# Shaping a minibinder against a barnase inhibitor

We start with a 78-residue minibinder that lays its first and third helices against a barnase inhibitor from Pseudonocardiaceae. Nothing here is measured: every structure and binding effect is a computational prediction.

Our target, possibly one domain of the protein: MSEAKKSEVDKAFARGAHPHPIDRGRTLDMASTLDAIAEALSFPDYFGKNLDALYDCLTDLSWLPPGEHVLIWSGSSVLKDRDPKAYLAVRSVLSDAQRALGPSGDRTDSRRLTVVLPD

Our starting binder: SEPRAHRETVALAARYYSMIRDQLRKGAGRGDFDRAVEEFKKQFLAIAKKNGLSEKKTEQYLAFYVHNFRPLAREYLD

Backbone model:
């Protein structure tokens, strides 16, 4: 596990959040990136494996405990270099989902999404 | 209460994640990993019972936390 990924995991735990590191070397194209995100966040079996389905799952998170969930994507530059259009599309969905959940406040049953790209 | 359950279970998960990662880095094997996960489950269930978490939520959240240890096993044992 890279030092940058380790640091983000430790930071998330330190603030009481739930870290979700993406497995190293998994994000090589659109399909593998969707799979890697789905595994990191334990998406349900009904996940449709497309960007709209990704957004829907990222803004739901009801299968996870309440609180802040931190998706840690170290090595995102691999996808950026190999398929920049897929990279930008996934980044856009991640950004949109993080924003959509952002104003949750202090509800005990709310979920929040934070996305970090440590490299 | 549920807020307390969440705070205590996150703290427990942080401790076990760090401990398991450190053990695996030092050469611990699958058996050590499995034992640590079983000890985590025991302590999680105690926290859930103490704080009145429903059986449904207890199962759901336990599965989530156990799932979160899998990347450590994949990195160091697979």
């Amino acid at each position: 596990m890279s030092e940058a990924k380790k640091s983000e995991v430790d930071k998330a735990f330190a603030r009481g959040a739930h870290p979700h590191p993406i497995d190293r070397g998994r994000t090589l194209d659109m399909a593998s990136t969707l799979d890697a995100i789905a595994e990191a966040l334990s998406f349900p079996d009904y996940f449709g494996k497309n960007l709209d389905a990704l957004y829907d799952c990222l803004t739901d998170l009801s299968w996870l405990p309440p609180g802040e969930h931190v998706l840690i994507w170290s090595g995102s530059s691999v996808l950026k270099d190999r398929d920049p259009k897929a990279y930008l599309a996934v980044r856009s969905v991640l950004s949109d989902a993080q924003r959509a959940l952002g104003p949750s406040g202090d509800r005990t049953d709310s979920r929040r999404l934070t996305v970090v790209l440590p490299d | 209460s549920e807020p307390r359950a969440h705070r205590e279970t996150v703290a427990l998960a942080a401790r076990y994640y760090s401990m398991i990662r450190d053990q695996l880095r030092k050469g611990a094997g699958r058996g050590d990993f499995d034992r640590a996960v079983e000890e985590f489950k025991k302590q999680f269930l105690a926290i859930a019972k103490k704080n009145g978490l429903s059986e449904k939520k207890t199962e759901q959240y336990l599965a989530f936390y156990v799932h979160n240890f899998r990347p450590l096993a994949r990195e160091y044992l697979d």

On binder helix 1, Tyr17 rests against target Val9 and Phe13, and Arg21 forms a salt bridge with target Asp10. On helix 3, Tyr61, Phe64 and Tyr65 gather around target Pro65.

## Trial 1: p.Pro71Asn

With p.Pro71Asn, predicted binding holds steady versus the start, our working design. Binder Pro71 only brushes target Asp23, and asparagine merely adds a glancing contact with target Pro21. Binder Arg70 loses its salt bridge to target Glu39. We keep proline.

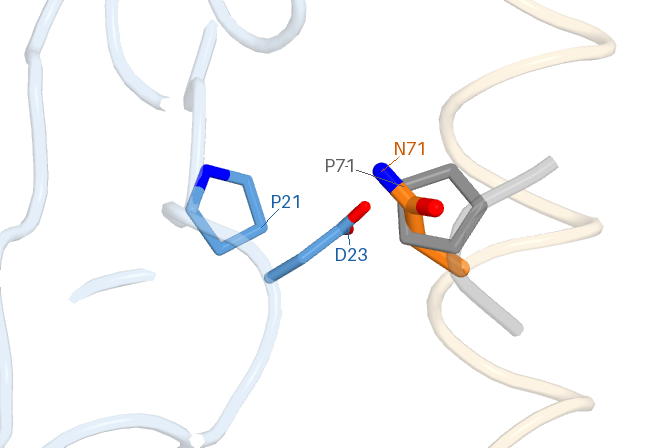
Here is p.Pro71Asn near target Pro21 and Asp23, with the old side chain gray, the new orange and target residues blue. Only one of the repeated predictions is pictured each time, with dashes for its possible hydrogen bonds; a bond that most other predictions lack is treated as absent in the text.

## Trial 2: p.Arg21Gly + p.Phe64Asn

The pair p.Arg21Gly + p.Phe64Asn is expected to leave binding about as is. Glycine gives up the bridge to target Asp10, while asparagine trades most of the ring's packing for a hydrogen bond to target Ser42. New hydrogen bonds to target His18 and His20 may compensate. Neither mutation stays.

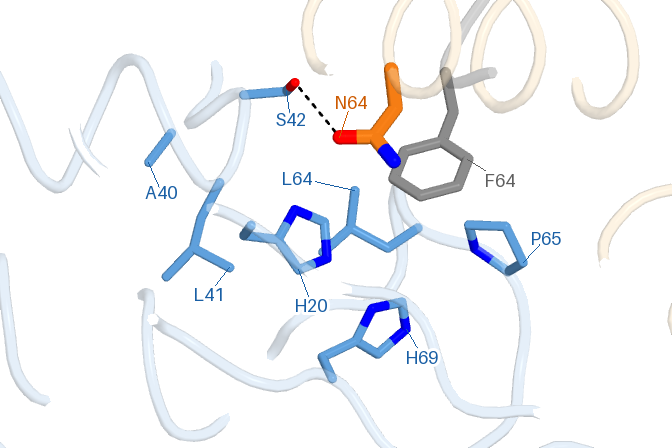
We see p.Phe64Asn among target His20, Ser42, Leu64 and Pro65.

## Trial 3: p.His67Ser + p.Pro71Leu

With the working design as baseline, p.His67Ser + p.Pro71Leu greatly raises predicted affinity. Serine drops histidine's hydrogen bond to the target's Glu39 backbone, the pose shifts, and leucine settles against target Val9, Phe13 and Pro21. Leucine suits that nonpolar patch and favors a helix more than proline does, but we cannot apportion the credit. Both mutations go forward.

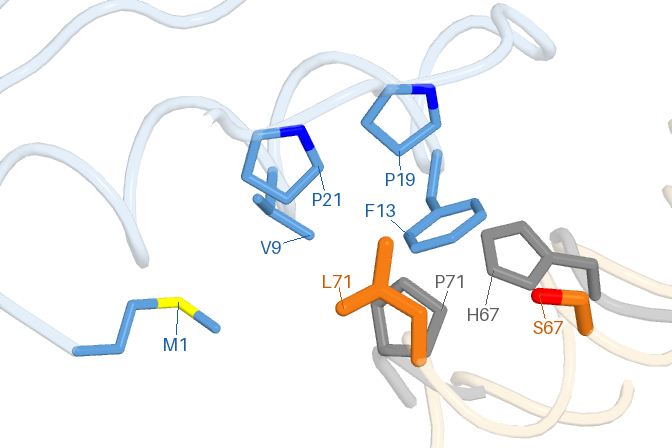
The old binder overlays the new pose for p.His67Ser + p.Pro71Leu, near target Val9, Phe13 and Pro21.

## Trial 4: p.Phe64Tyr

The mutation p.Phe64Tyr leaves the binder's modelled hold far looser than the working design's. Tyrosine keeps the same packing partners and even adds a hydrogen bond to target His20, so the contacts don't explain the loss. Phenylalanine stays.

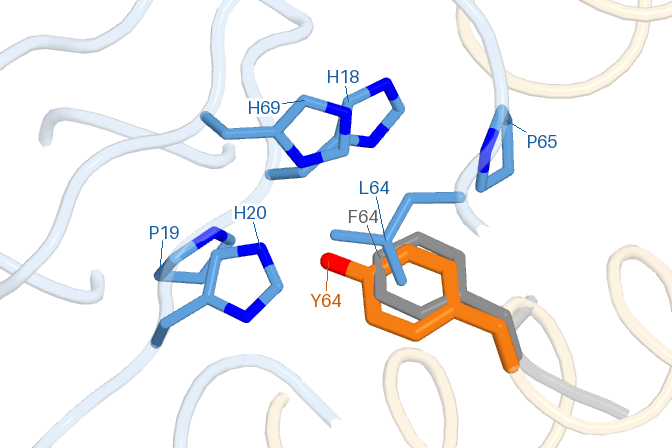
Target His18, His20, Leu64 and Pro65 surround p.Phe64Tyr.

## Trial 5: p.Arg7Tyr

The binder with p.Arg7Tyr should, by prediction, bind about as avidly as the working design. Either side chain leans from helix 1 onto target Thr108, suggesting that a ring offers nothing extra here. We keep arginine.

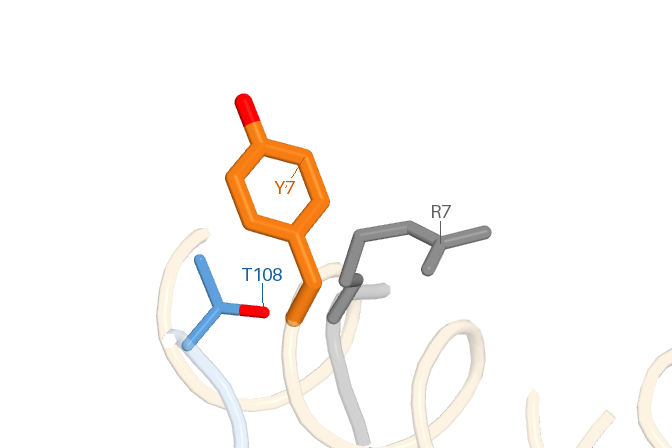
Here p.Arg7Tyr appears beside target Thr108.

## Trial 6: p.Asn68Phe + p.Leu71Phe

With p.Asn68Phe + p.Leu71Phe, predicted binding deteriorates sharply versus the working design. Binder position 68 extends its reach from target Phe13 to Val9, Pro19 and Pro21, while binder position 71 leaves target Val9 and Phe13. The pose shifts, perhaps because the rings compete for room. We take neither.

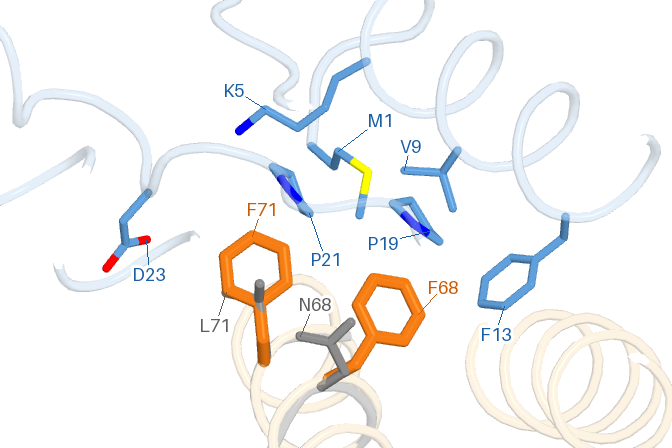
The overlaid binders show p.Asn68Phe + p.Leu71Phe near target Val9, Phe13, Pro19 and Pro21.

## Trial 7: p.Leu71Trp

We expect p.Leu71Trp to weaken binding severely. In a shifted pose, tryptophan keeps target Val9 and Pro21 but exchanges Phe13 for Met1 and Lys5. Its bulk probably fits this patch poorly, so leucine remains.

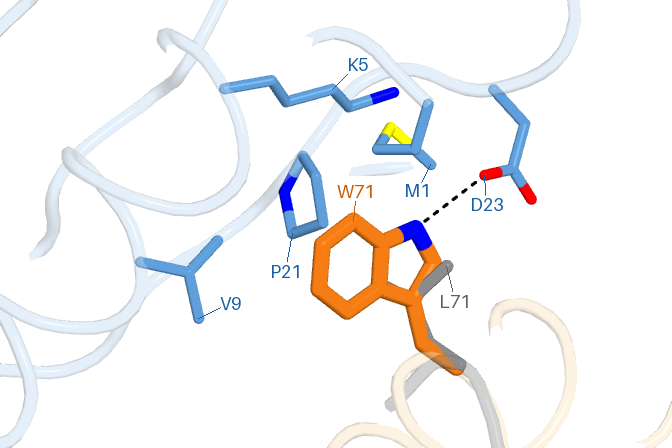
This overlay places p.Leu71Trp by target Met1, Lys5, Val9 and Pro21.

## Trial 8: p.Val10Leu

Taking the working design as baseline, p.Val10Leu raises computed affinity. Valine touches target Pro66, whereas leucine reaches target Gly67 and Thr108. The longer nonpolar side chain plausibly fills the space between helix 1 and these loops better. We carry it forward.

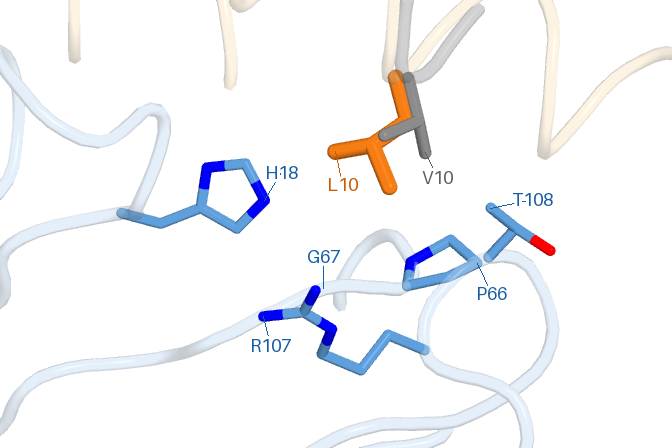
We see p.Val10Leu with target Pro66, Gly67 and Thr108.

## Trial 9: p.Phe64Tyr

Tried with binder Leu10 present, p.Phe64Tyr leaves the predicted hold about as it was. Both rings contact target His18, His20, Leu64 and Pro65, although the pose shifts. The same mutation fares much worse in trial 4, so its cost apparently depends on context. We retain phenylalanine.

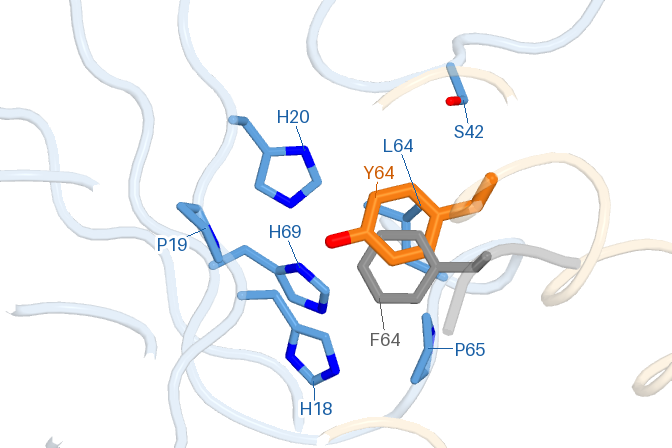
Here p.Phe64Tyr sits among target His18, His20, Ser42 and Pro65.

## Trial 10: p.Tyr17Glu

The binder with p.Tyr17Glu is predicted to bind far less avidly than the working design. Tyrosine covers target Phe13, Gly16 and His18 and hydrogen-bonds to that histidine; glutamate keeps only Phe13. A charged carboxylate seems a poor substitute for a broad ring on this surface. Tyrosine stays.

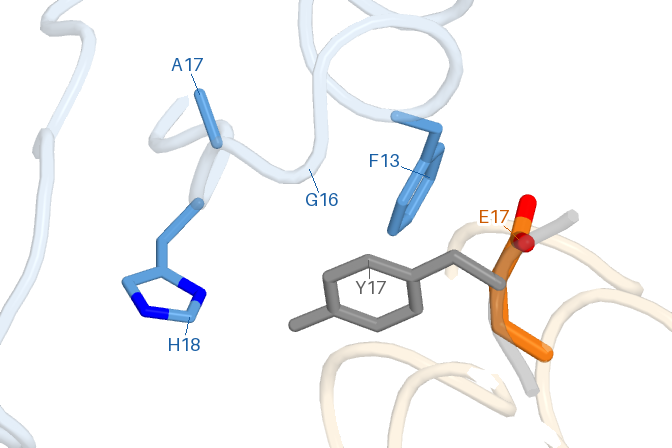
Target Phe13, Gly16 and His18 frame p.Tyr17Glu.

## Trial 11: p.His6Tyr

With p.His6Tyr, computed binding improves over the working design. Both side chains lie against target Pro66, and tyrosine's larger face may suit proline better. The pose also shifts, bringing binder Leu10 onto target Phe13, Gly16 and His18, so the benefit could be indirect. Tyrosine joins the working design.

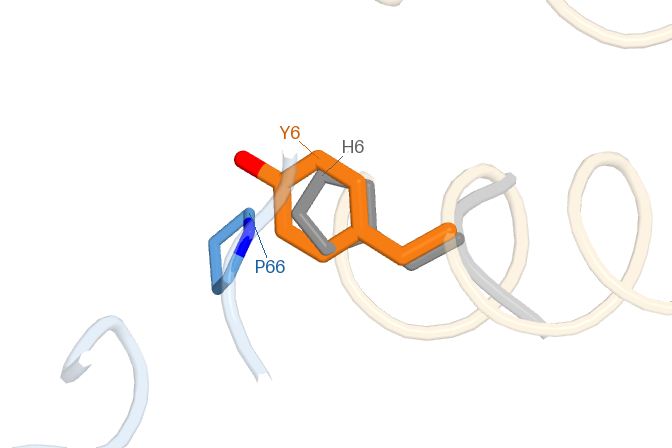
The old binder lies over the new pose, showing p.His6Tyr at target Pro66.

## Trial 12: p.Tyr6Glu + p.Leu10Ala

Together, p.Tyr6Glu + p.Leu10Ala are expected to weaken binding greatly. Glutamate still meets target Pro66 in the shifted pose, but alanine loses leucine's contacts with target Phe13, Gly16, Ala17 and His18. Reduced nonpolar packing is a likely cause, though either mutation could contribute. We keep neither.

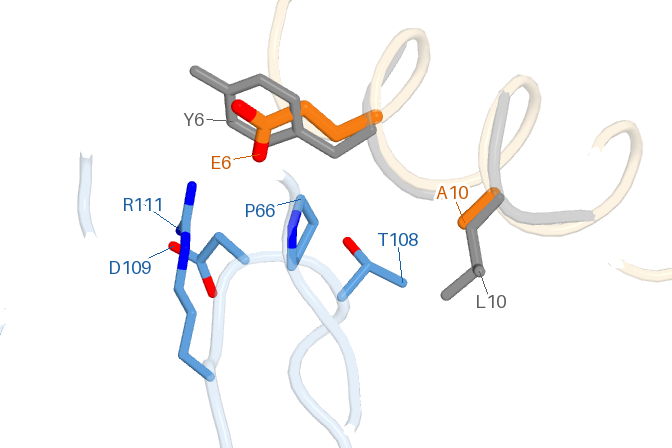
This overlay shows p.Tyr6Glu + p.Leu10Ala near target Pro66, Thr108 and Arg111.

## Trial 13: p.Arg25Glu

Against the working design, p.Arg25Glu keeps predicted affinity near baseline. Arginine grazes target Lys6, and glutamate forms a salt bridge with it. Why no gain? Surface charges already interact well with water, so pairing them may yield little. Arginine remains.

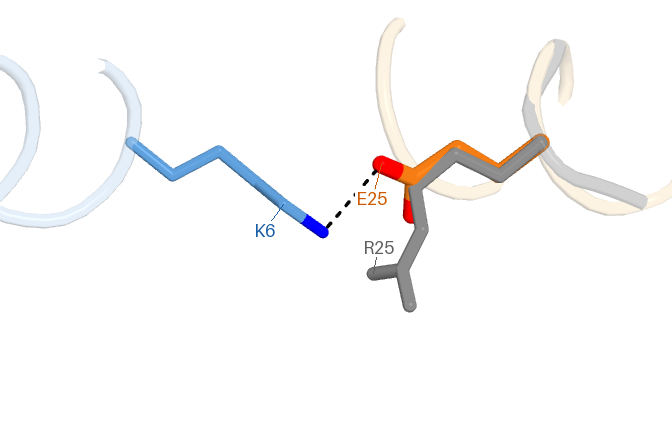
Here is p.Arg25Glu next to target Lys6.

## Trial 14: p.Tyr61Trp

The mutation p.Tyr61Trp leaves the computed hold much looser than the working design's. Tryptophan retains target Pro65 and Pro66 but loses tyrosine's packing against target Leu64 and its hydrogen bond to target Arg111. Tyrosine's shape and hydroxyl may both matter, and we keep it.

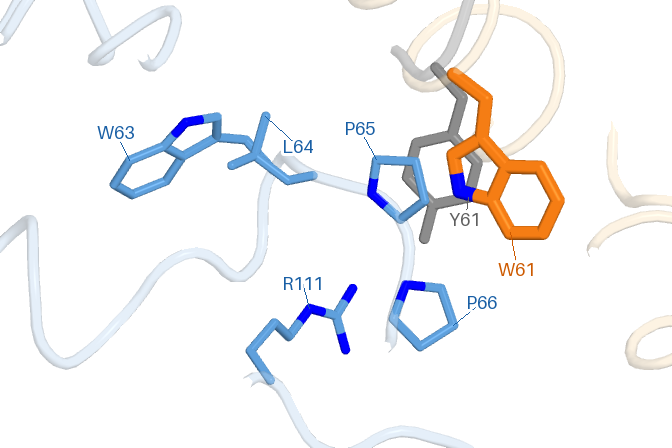
We see p.Tyr61Trp beside target Leu64, Pro65, Pro66 and Arg111.

## Trial 15: p.Phe64Leu

With p.Phe64Leu, we expect the binder to bind less avidly than the working design. The new leucine still meets target His20, Leu64 and Pro65 but misses His18, and binder Tyr61 loses its hydrogen bond to target Arg111. Unlike in trial 2, no new hydrogen bonds appear that might compensate. Phenylalanine stays.

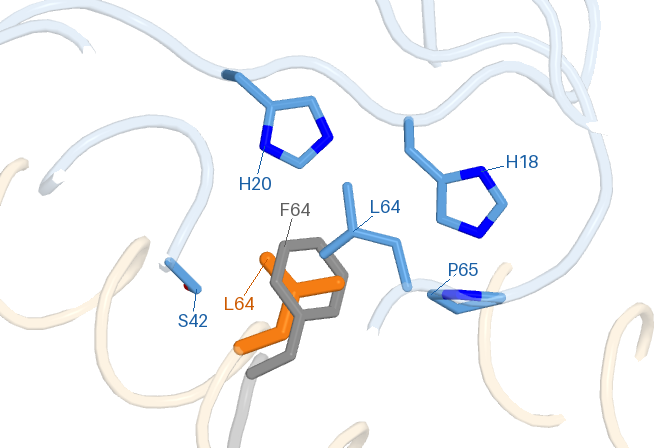
Target His18, His20, Leu64 and Pro65 flank the binder's p.Phe64Leu.

## Trial 16: p.Tyr76Asn

With p.Tyr76Asn, predicted binding deteriorates versus the working design. Tyrosine only skims target Met1, and asparagine has no lasting contact, which explains little. The effect may be indirect: the pose shifts and binder Leu10 leaves target Phe13, Gly16 and His18. We keep tyrosine.

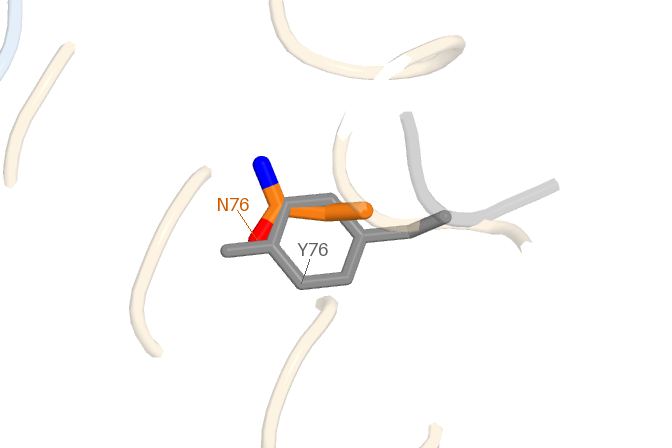
The overlaid binders show p.Tyr76Asn, with no target residue near enough to draw.

## Trial 17: p.Arg21Gln

The mutation p.Arg21Gln is expected to weaken binding. Glutamine loses the salt bridge to target Asp10 and scarcely reaches target Met1 and Lys6. Those contacts may matter in this setting, although trial 2 tolerates losing arginine alongside another mutation. Arginine stays.

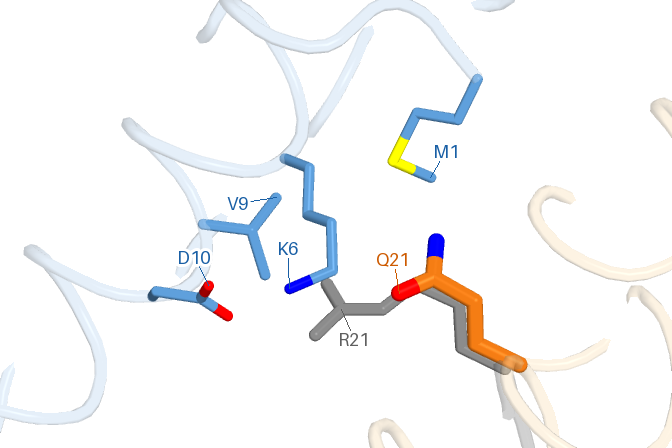
Here p.Arg21Gln faces target Met1, Lys6 and Asp10.

## Trial 18: p.Asn68Tyr

Relative to the working design, p.Asn68Tyr lowers predicted affinity. Where asparagine makes only light contact, tyrosine presses against target Phe13 and Pro19 and hydrogen-bonds to the latter's backbone. But binder Ser67 loses its hydrogen bond to target Ser42, and binder Glu75 its bridge to target Lys5. The ring may disturb its neighbors, and we keep asparagine.

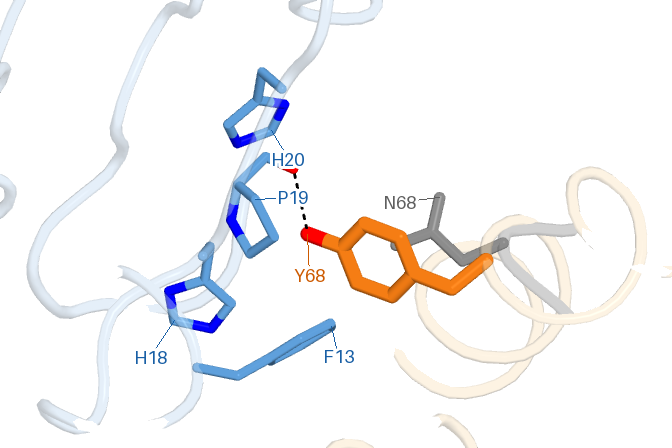
This overlay shows p.Asn68Tyr by target Phe13, Pro19 and His20.

## What this target wants

Our best design carries p.His6Tyr + p.Val10Leu + p.His67Ser + p.Pro71Leu. Its interface is confidently modelled, and its predicted binding is far better than the start's.

Its sequence: SEPRAYRETLALAARYYSMIRDQLRKGAGRGDFDRAVEEFKKQFLAIAKKNGLSEKKTEQYLAFYVSNFRLLAREYLD

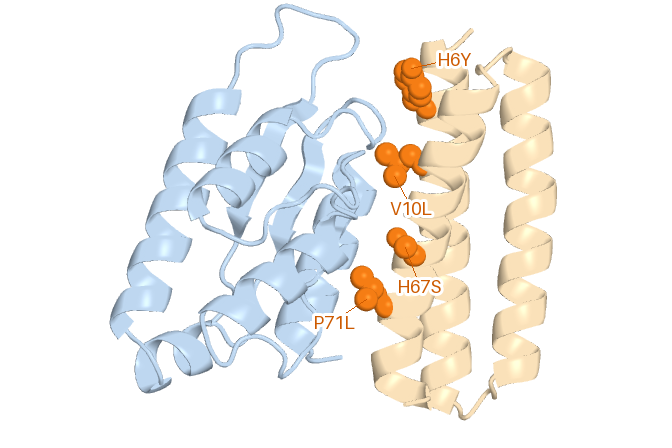
The whole complex shows the target in pale blue and the binder in pale orange, with side chains changed from the start as orange spheres.

On binder helix 1, the predictions favor tyrosine at 6 against target Pro66, leucine at 10 and tyrosine at 17 around target Phe13, and arginine at 21 opposite target Asp10. On helix 3, they favor Tyr61 and Phe64 against the target loop around Pro65. They also favor binder Ser67 and Leu71 as a pair, which end up at target Ser42 and Glu39, respectively.

They argue against glutamate at binder position 17, tryptophan at 61, leucine at 64, large rings at 68 or 71, and asparagine at 76. Overall, the predictions favor well-fitted aromatic and nonpolar side chains, and an extra hydrogen bond or salt bridge is no guarantee of a gain.